Student: The target is a DUF167 domain-containing protein from a Desulfurococcaceae archaeon, with this sequence: MPLSELRESILRAIRKNLSETGEGVTLIVRVETGSNESYLTIEGDELVFKTRETSESKLNAVLVGFLSRELRIPSSRIDVVYGHRSHIKRLLVRDVGIEDLEGRLLRAIKLI

The starting design is a 66-residue minibinder: SREFEEWAAIAEKLVENPNISYEEAKEILKELEEELKNTTNPEERKVLEELIRLFKAKVEELKKQQ

Predicted complex (target, then binder):
């Protein structure tokens, strides 16, 4: 399994969940609650955040906090903009380029 | 380079992956050793040498589990 092919496949899947905007980049994340561990991964072409959190009211804050730490982007630059009460969420990450965010996501993702 | 850093990050994830097979670990080790032969940048060589060390240990660990 060539590492370069795996890299390209992962980047392609990440890019499908990203869209450029005038303020930064949006990303789509599916949240899975009640997991044994909290991490970001790829399942098919989806970005999936698995979390130990079980409270629906806390999911947005937990997701933003996790992304802030893993991507090294201040949480003040990360907002849930759609899906506040859905497990499929769209977030805006301000003042970042799409290639930069893509690389940060690649490094943050856990492979299973 | 960014491409090298991302490529190396994937190798690092794989050495830590509990589901990697003996054959997969051997193939990655060979790929890393070939890349080192073609790499002149000192910082990249340092990263490759560390990854090779980790994969050699992983291959030996997995061989004992065969």
């Amino acid at each position: 399994m060539p590492l370069s092919e795996l890299r390209e496949s992962i980047l392609r899947a990440i890019r499908k969940n990203l869209s450029e905007t005038g303020e930064g980049v949006t990303l789509i994340v599916r949240v899975e609650t009640g997991s044994n561990e909290s991490y970001l991964t790829i399942e098919g072409d989806e970005l999936v955040f698995k979390t130990r959190e079980t409270s629906e009211s806390k999911l947005n804050a937990v997701l933003v906090g996790f992304l802030s730490r893993e991507l090294r982007i201040p949480s003040s630059r990360i907002d849930v903009v759609y899906g506040h009460r859905s497990h499929i969420k769209r977030l805006l990450v301000r003042d970042v380029g799409i290639e930069d965010l893509e690389g940060r996501l690649l490094r943050a993702i856990k492979l299973i | 380079s960014r491409e090298f850093e991302e490529w190396a990050a994937i190798a690092e994830k794989l050495v830590e992956n509990p589901n990697i097979s003996y054959e997969e670990a051997k193939e990655i080790l060979k790929e890393l050793e070939e890349e080192l032969k073609n790499t002149t940048n000192p910082e990249e060589r340092k990263v490759l040498e560390e990854l090779i060390r980790l994969f050699k240990a992983k291959v030996e660990e997995l061989k004992k589990q065969q």

How does it sit?

Tutor: Its first helix lies across the target's two ends. Binder W7, I10, A11 and L14 meet a largely hydrophobic patch that includes target L3, L6, I10, L106 and L111. Binder R2 and E6 form salt bridges with target E99 and R7, while binder K13 and, from helix 2, E31 hydrogen-bond to target backbone. All structures and binding effects here are computed, so however believable, they remain unmeasured.

Student: Binder K13 hydrogen-bonds to the backbone of target L106, R107 and I109, and rests against R107 and L111. Is K13L likely to hurt the interaction?

Tutor: Yes, it is predicted to hurt badly, and no reliable pose emerges. Lysine's ammonium group probably satisfies backbone carbonyls exposed where the target's helix ends, which leucine cannot do. The starting design remains the running best.

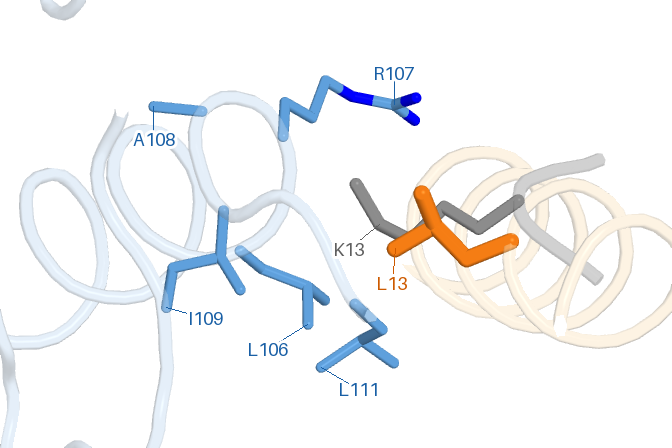
K13L beside target L106, R107, I109 and L111, with the old side chain gray, the new one orange and the target blue. Each close-up shows one of several predicted models, with close polar atoms joined by dashes; the discussion ignores those that don't recur across predictions.

Student: Binder E24, in helix 2, has no lasting target contact. Should E24R be considered a downgrade?

Tutor: No, a predicted upgrade, and it becomes the running best. The arginine hydrogen-bonds to the backbone of target M1, while binder L14 gains contact with target L6, and binder N17 with target I112. A long hydrogen-bond donor seems to secure this edge of the site.

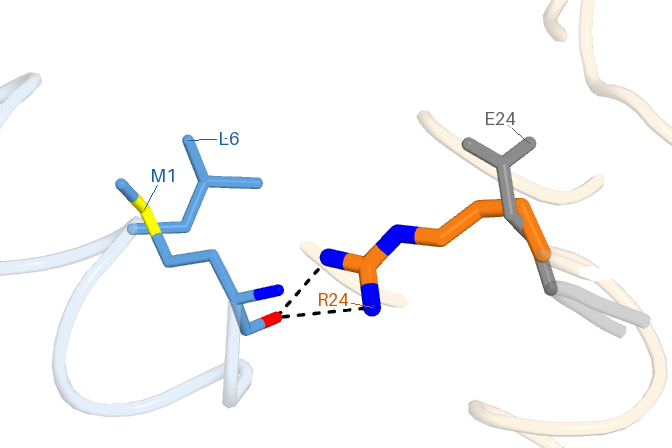
E24R with target M1 and L6.

Student: Next come E3A, E31Y and L32G together. Binder E3 leans on target R7, E31 touches target P2 and L3 and bonds to the L3 backbone, and L32 grazes L3. Does the variant retain, exceed or fall short of the running best's binding?

Tutor: It falls far short in the prediction, with no dependable pose. Tyrosine may disrupt the backbone bond and glycine may loosen helix 2, but the effects cannot be separated.

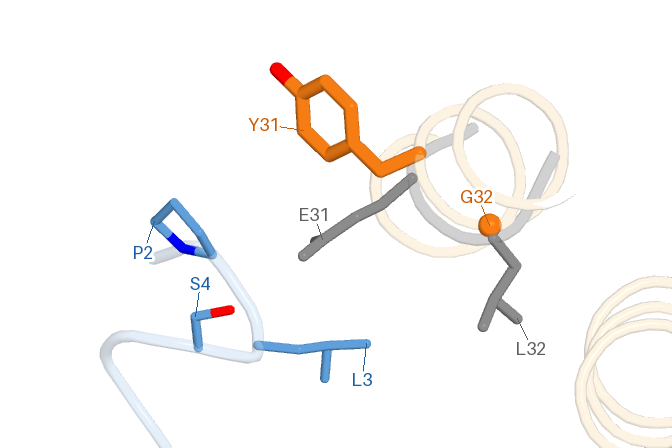
E31Y and L32G laid onto the earlier design's pose, near target P2, L3 and S4.

Student: Binder K13 still bonds to the target backbone and touches L111. If we make K13W, do we lose affinity?

Tutor: Yes, predicted affinity falls sharply, and the binder cannot be placed with confidence. Like leucine, tryptophan offers hydrophobic surface but presumably cannot replace lysine's cluster of hydrogen bonds.

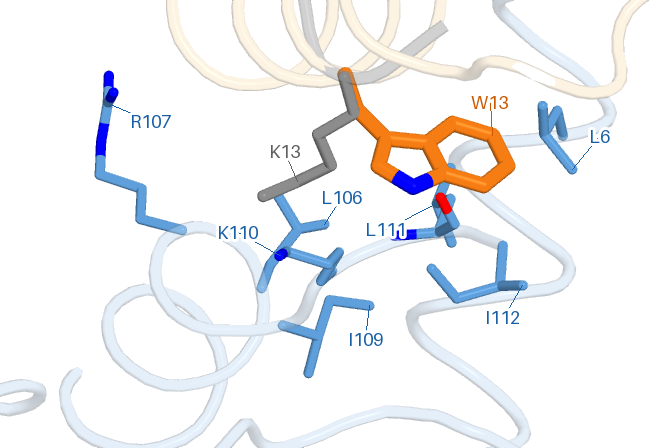
K13W laid onto the earlier design's pose, near target L106, R107, I109 and L111.

Student: Binder E43, in helix 3, makes no consistent target contact. True or false: E43D strengthens binding.

Tutor: False; predicted binding is essentially unchanged, and the substitution is not kept. Aspartate also stays clear of the target. The salt bridge from binder R2 to target E99 drops out, with no evident cost or direct link to position 43.

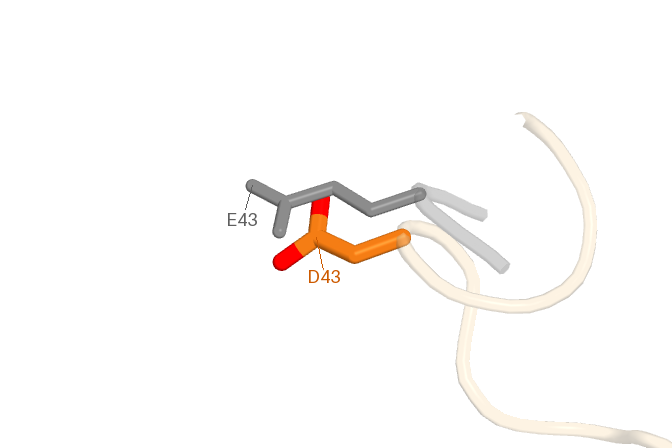
E43D, with no target residue near enough to draw.

Student: Binder R24 bonds to the backbone of target M1. Is R24I likely to hurt the interaction?

Tutor: Yes, it likely does. The binder adopts a different pose, with the isoleucine against target L6, L111 and I112. That hydrophobic contact apparently fails to make up for the lost bond and the rearrangement.

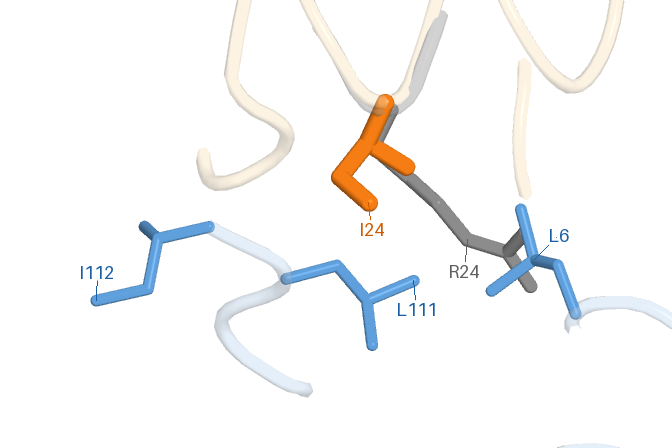
R24I with target L6, L111 and I112, the old binder laid onto the new pose.

Student: Starting again from that arginine and its bond to target M1, is R24G a downgrade?

Tutor: Yes, a predicted downgrade. Glycine holds no contact with the target, binder L14 loses target L111, and binder N17 loses target I112. Arginine outperforms glutamate, isoleucine and glycine here, which suggests its backbone bond matters.

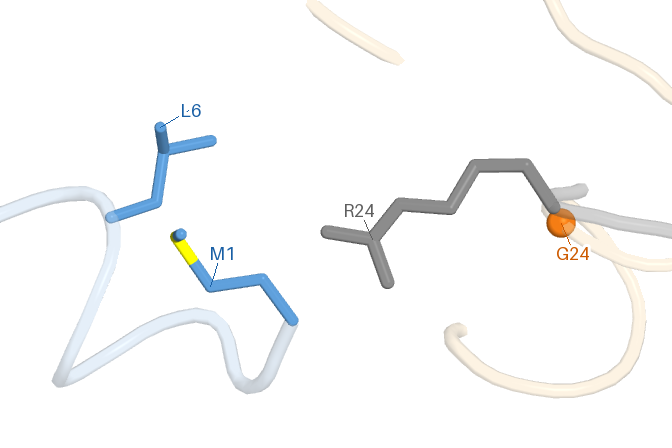
R24G with target M1 and L6.

Student: Binder I10 nestles among target L6, R7, I10 and L106. Does I10V retain, exceed or fall short of the running best's binding?

Tutor: It is predicted to exceed it, and takes over as the running best. Valine touches target L6 and R7, and binder I28 now reaches target L3. Perhaps the smaller side chain lets the helices settle more comfortably, though the contacts alone do not establish that.

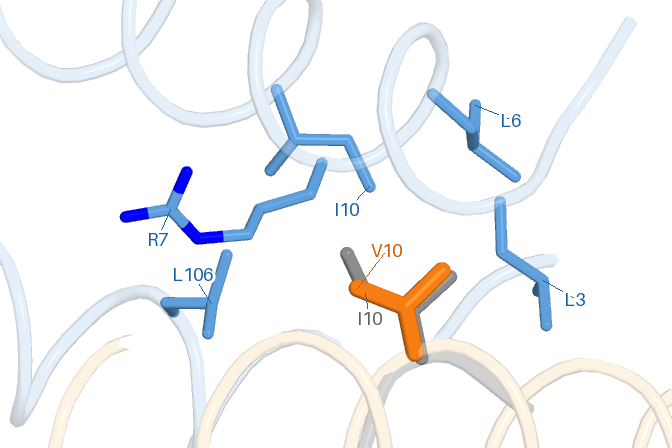
I10V among target L3, L6, R7, I10 and L106.

Student: Binder A9 just brushes target R107, while E50 and L54 in helix 3 have no regular target contact. If we make A9I, E50N and L54M, do we lose affinity?

Tutor: No, predicted affinity rises, and all three carry forward. The isoleucine lies against target L106 and R107, and binder K13 regains contact with R107, although binder E6 now sits near the like-charged target E102. N50 and M54 stay off the interface. Added hydrophobic packing at position 9 is a plausible explanation, but this candidate does not isolate it.

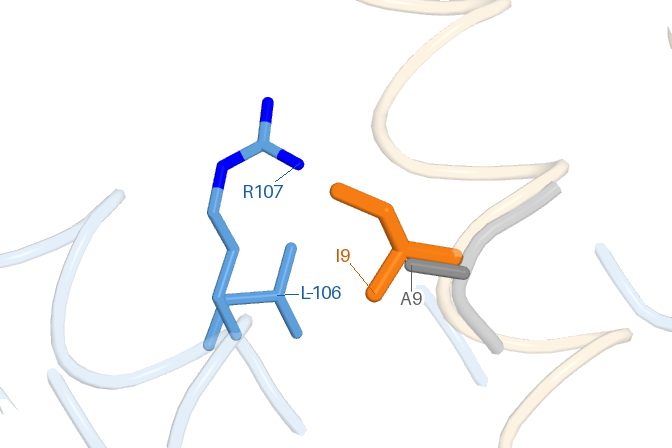
A9I with target L106 and R107.

Student: Now R2H, I9Y and K13N. Binder R2 forms salt bridges with target E99 and E102 and bonds to the E99 backbone, I9 covers target L106 and R107, and K13 bonds to the backbone of target L106, R107 and I109. True or false: these strengthen binding.

Tutor: False; predicted binding gets much weaker. Histidine loses hold of the target. Tyrosine touches R107 and bonds to its backbone, but leaves L106. Asparagine bonds to the backbone of I109 and L111, giving up L106 and R107. These bonds, and a new one from binder W7 to target S4, apparently cannot offset the combined losses.

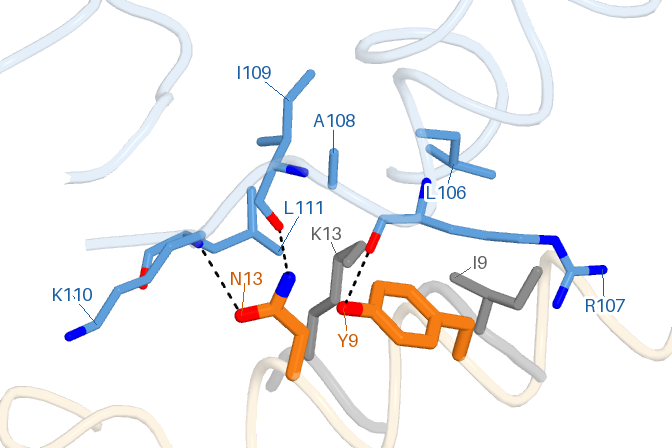
K13N and I9Y with target L106, R107, I109 and L111.

Student: Binder E6 pairs with target R7 and touches L106, V10 now contacts target L6, R7 and I10, and R24 holds target M1. Are E6K, V10T and R24M together likely to hurt the interaction?

Tutor: Yes, the predicted damage is large, and no credible pose remains. Lysine would face a positive arginine, threonine brings a hydroxyl into a hydrophobic patch, and methionine cannot donate arginine's hydrogen bond. Any of these could contribute.

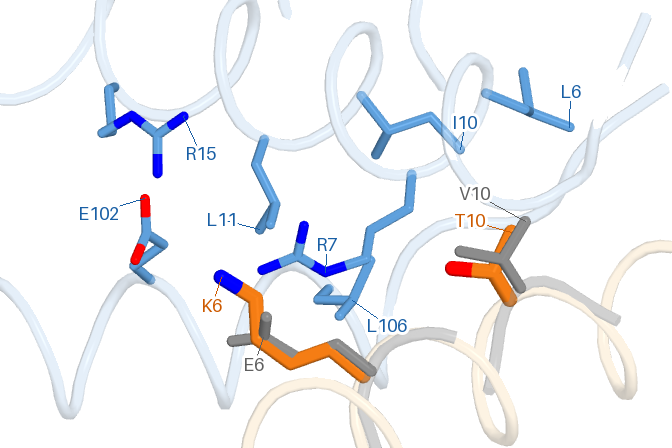
V10T and E6K laid onto the earlier design's pose, near target L6, R7, I10, E102 and L106.

Student: Binder W7 lies over target L3 and S4, I9 meets target L106 and R107, and E27 skims target M1. Is the W7Y, I9V and E27R variant a downgrade?

Tutor: Yes, the prediction is a downgrade. Tyrosine keeps only L3, valine keeps both partners, and arginine finds no stable contact. Binder L32 gains target L3, but packing against target M1, L111 and I112 thins. Smaller side chains at 7 and 9 may cover the site less well, though no single substitution can be blamed.

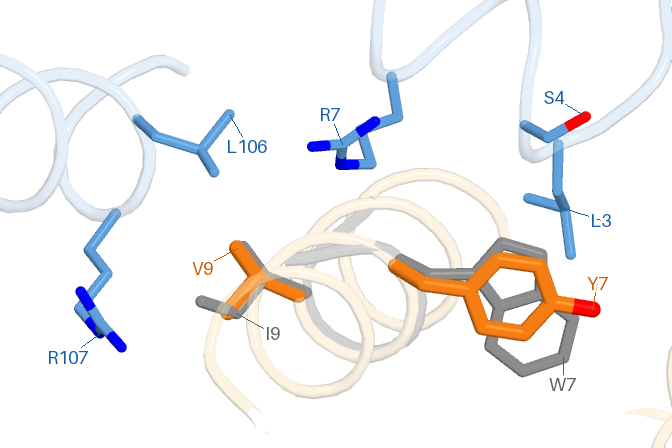
W7Y and I9V with target L3, S4, L106 and R107.

Student: Take binder E27 alone, with its glancing touch on target M1. Does E27D retain, exceed or fall short of the running best's binding?

Tutor: It is expected to retain it, so the running best stands. The shorter aspartate has no persistent contact, suggesting that the touch contributes little.

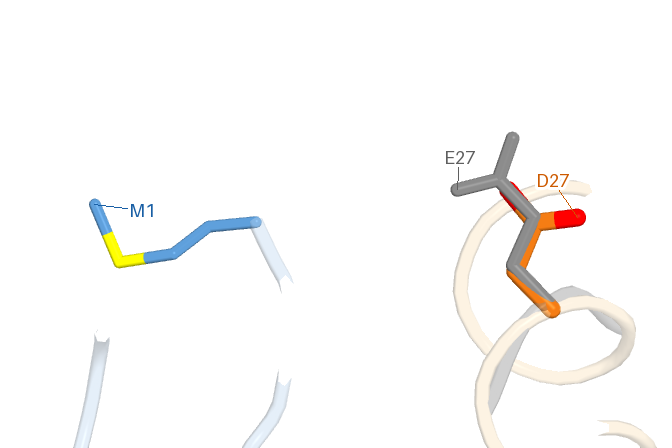
E27D near target M1.

Student: Binder I9 sits on target L106 and R107, K13 bonds to the backbone there, and E27 hardly reaches target M1. If we make I9K, K13A and E27R, do we lose affinity?

Tutor: Yes, predicted affinity drops steeply, without a trustworthy pose. Losing K13 fits the earlier results, but a lysine at 9 might also repel target R107, and the role of E27R is unresolved.

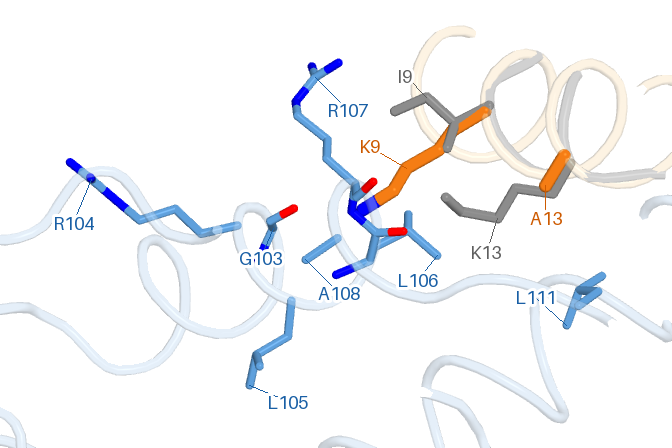
K13A and I9K laid onto the earlier design's pose, near target L106, R107 and L111.

Student: Binder E6 pairs with target R7 near E102, loop residue N17 touches target L111 and I112, and E31 touches target P2 and bonds to the L3 backbone. True or false: E6Q, N17V and E31N strengthen binding.

Tutor: False; modelled binding is far weaker. Glutamine hydrogen-bonds to R7 and touches target L11 and L106, but forms no salt bridge. Valine keeps both neighbors. Asparagine touches L3 but loses P2 and the backbone bond. Either lost polar interaction could matter.

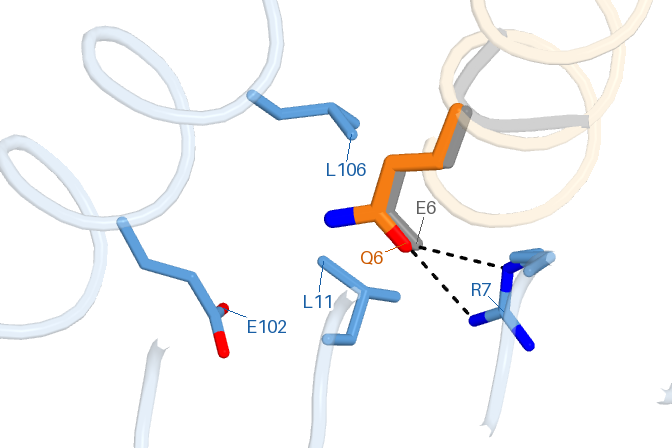
E6Q with target R7, L11, E102 and L106.

Student: Consider binder E31 by itself, against target P2 and bonded to the L3 backbone. Is E31D likely to hurt the interaction?

Tutor: Yes, it is predicted to hurt severely. Aspartate keeps the charge but makes no sustained contact. Glutamate's extra methylene probably lets it reach the backbone NH just before the target's first helix, a reach that asparagine also lacks.

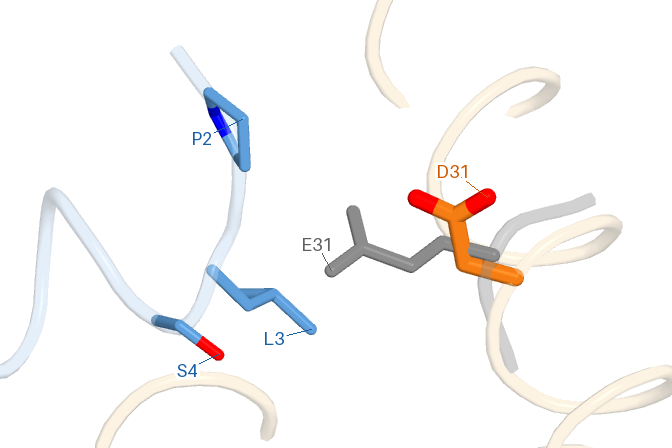
E31D with target P2, L3 and S4.

Student: Binder E3 rests against target R7. Should E3F be considered a downgrade?

Tutor: No, essentially a lateral move in the prediction, and it is not kept. Phenylalanine also rests against R7, so this contact seems not to need a negative charge.

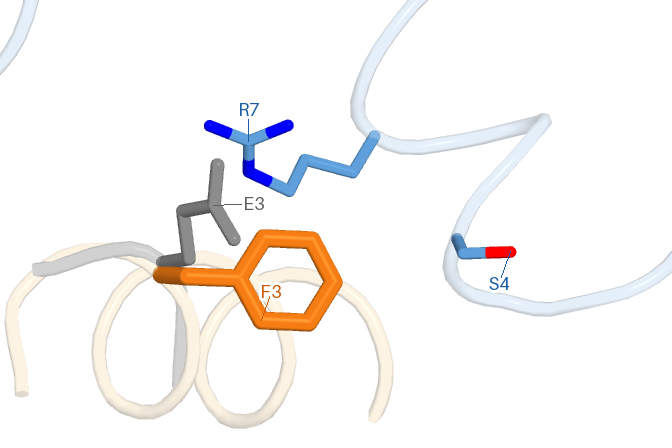
E3F with target S4 and R7.

Student: Which design is best overall?

Tutor: The one carrying A9I, I10V, E24R, E50N and L54M. It is predicted to bind far better than the start, with a confidently modelled interface: SREFEEWAIVAEKLVENPNISYERAKEILKELEEELKNTTNPEERKVLENLIRMFKAKVEELKKQQ

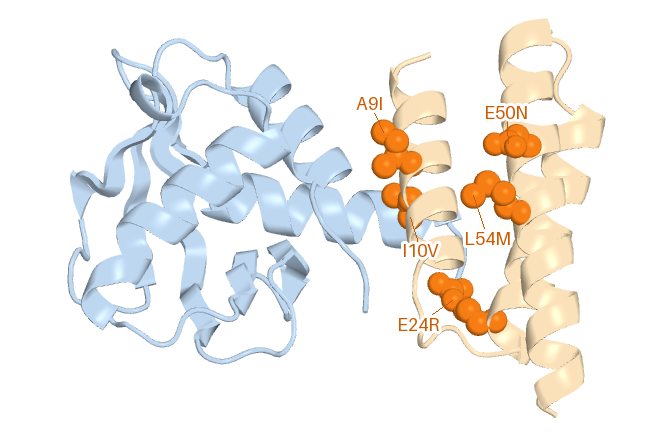
The final complex, with the target pale blue, the binder pale orange and side chains that differ from the start as orange spheres.

Student: What does this target want from a binder?

Tutor: The predictions favor a hydrophobic center held by side chains that reach exposed target backbone. Binder K13 bonds to target L106, R107 and I109, binder E31 to target L3, and binder R24 to target M1. Single substitutions support all three, arguing against leucine or tryptophan at 13, a shorter acid at 31, and isoleucine or glycine at 24.

In the center, the predictions prefer valine to isoleucine at binder position 10. They also favor W7 over target L3, I9 against target L106 and R107, and charge pairing from binder R2 to target E99 and E102 and from binder E6 to target R7, though that evidence comes from combined substitutions. Binder positions 3, 27 and 43 tolerate the single changes tried. Above all, the predictions favor keeping the backbone hydrogen bonds, and warn against trading them for hydrophobic bulk or shortening the side chains that make them.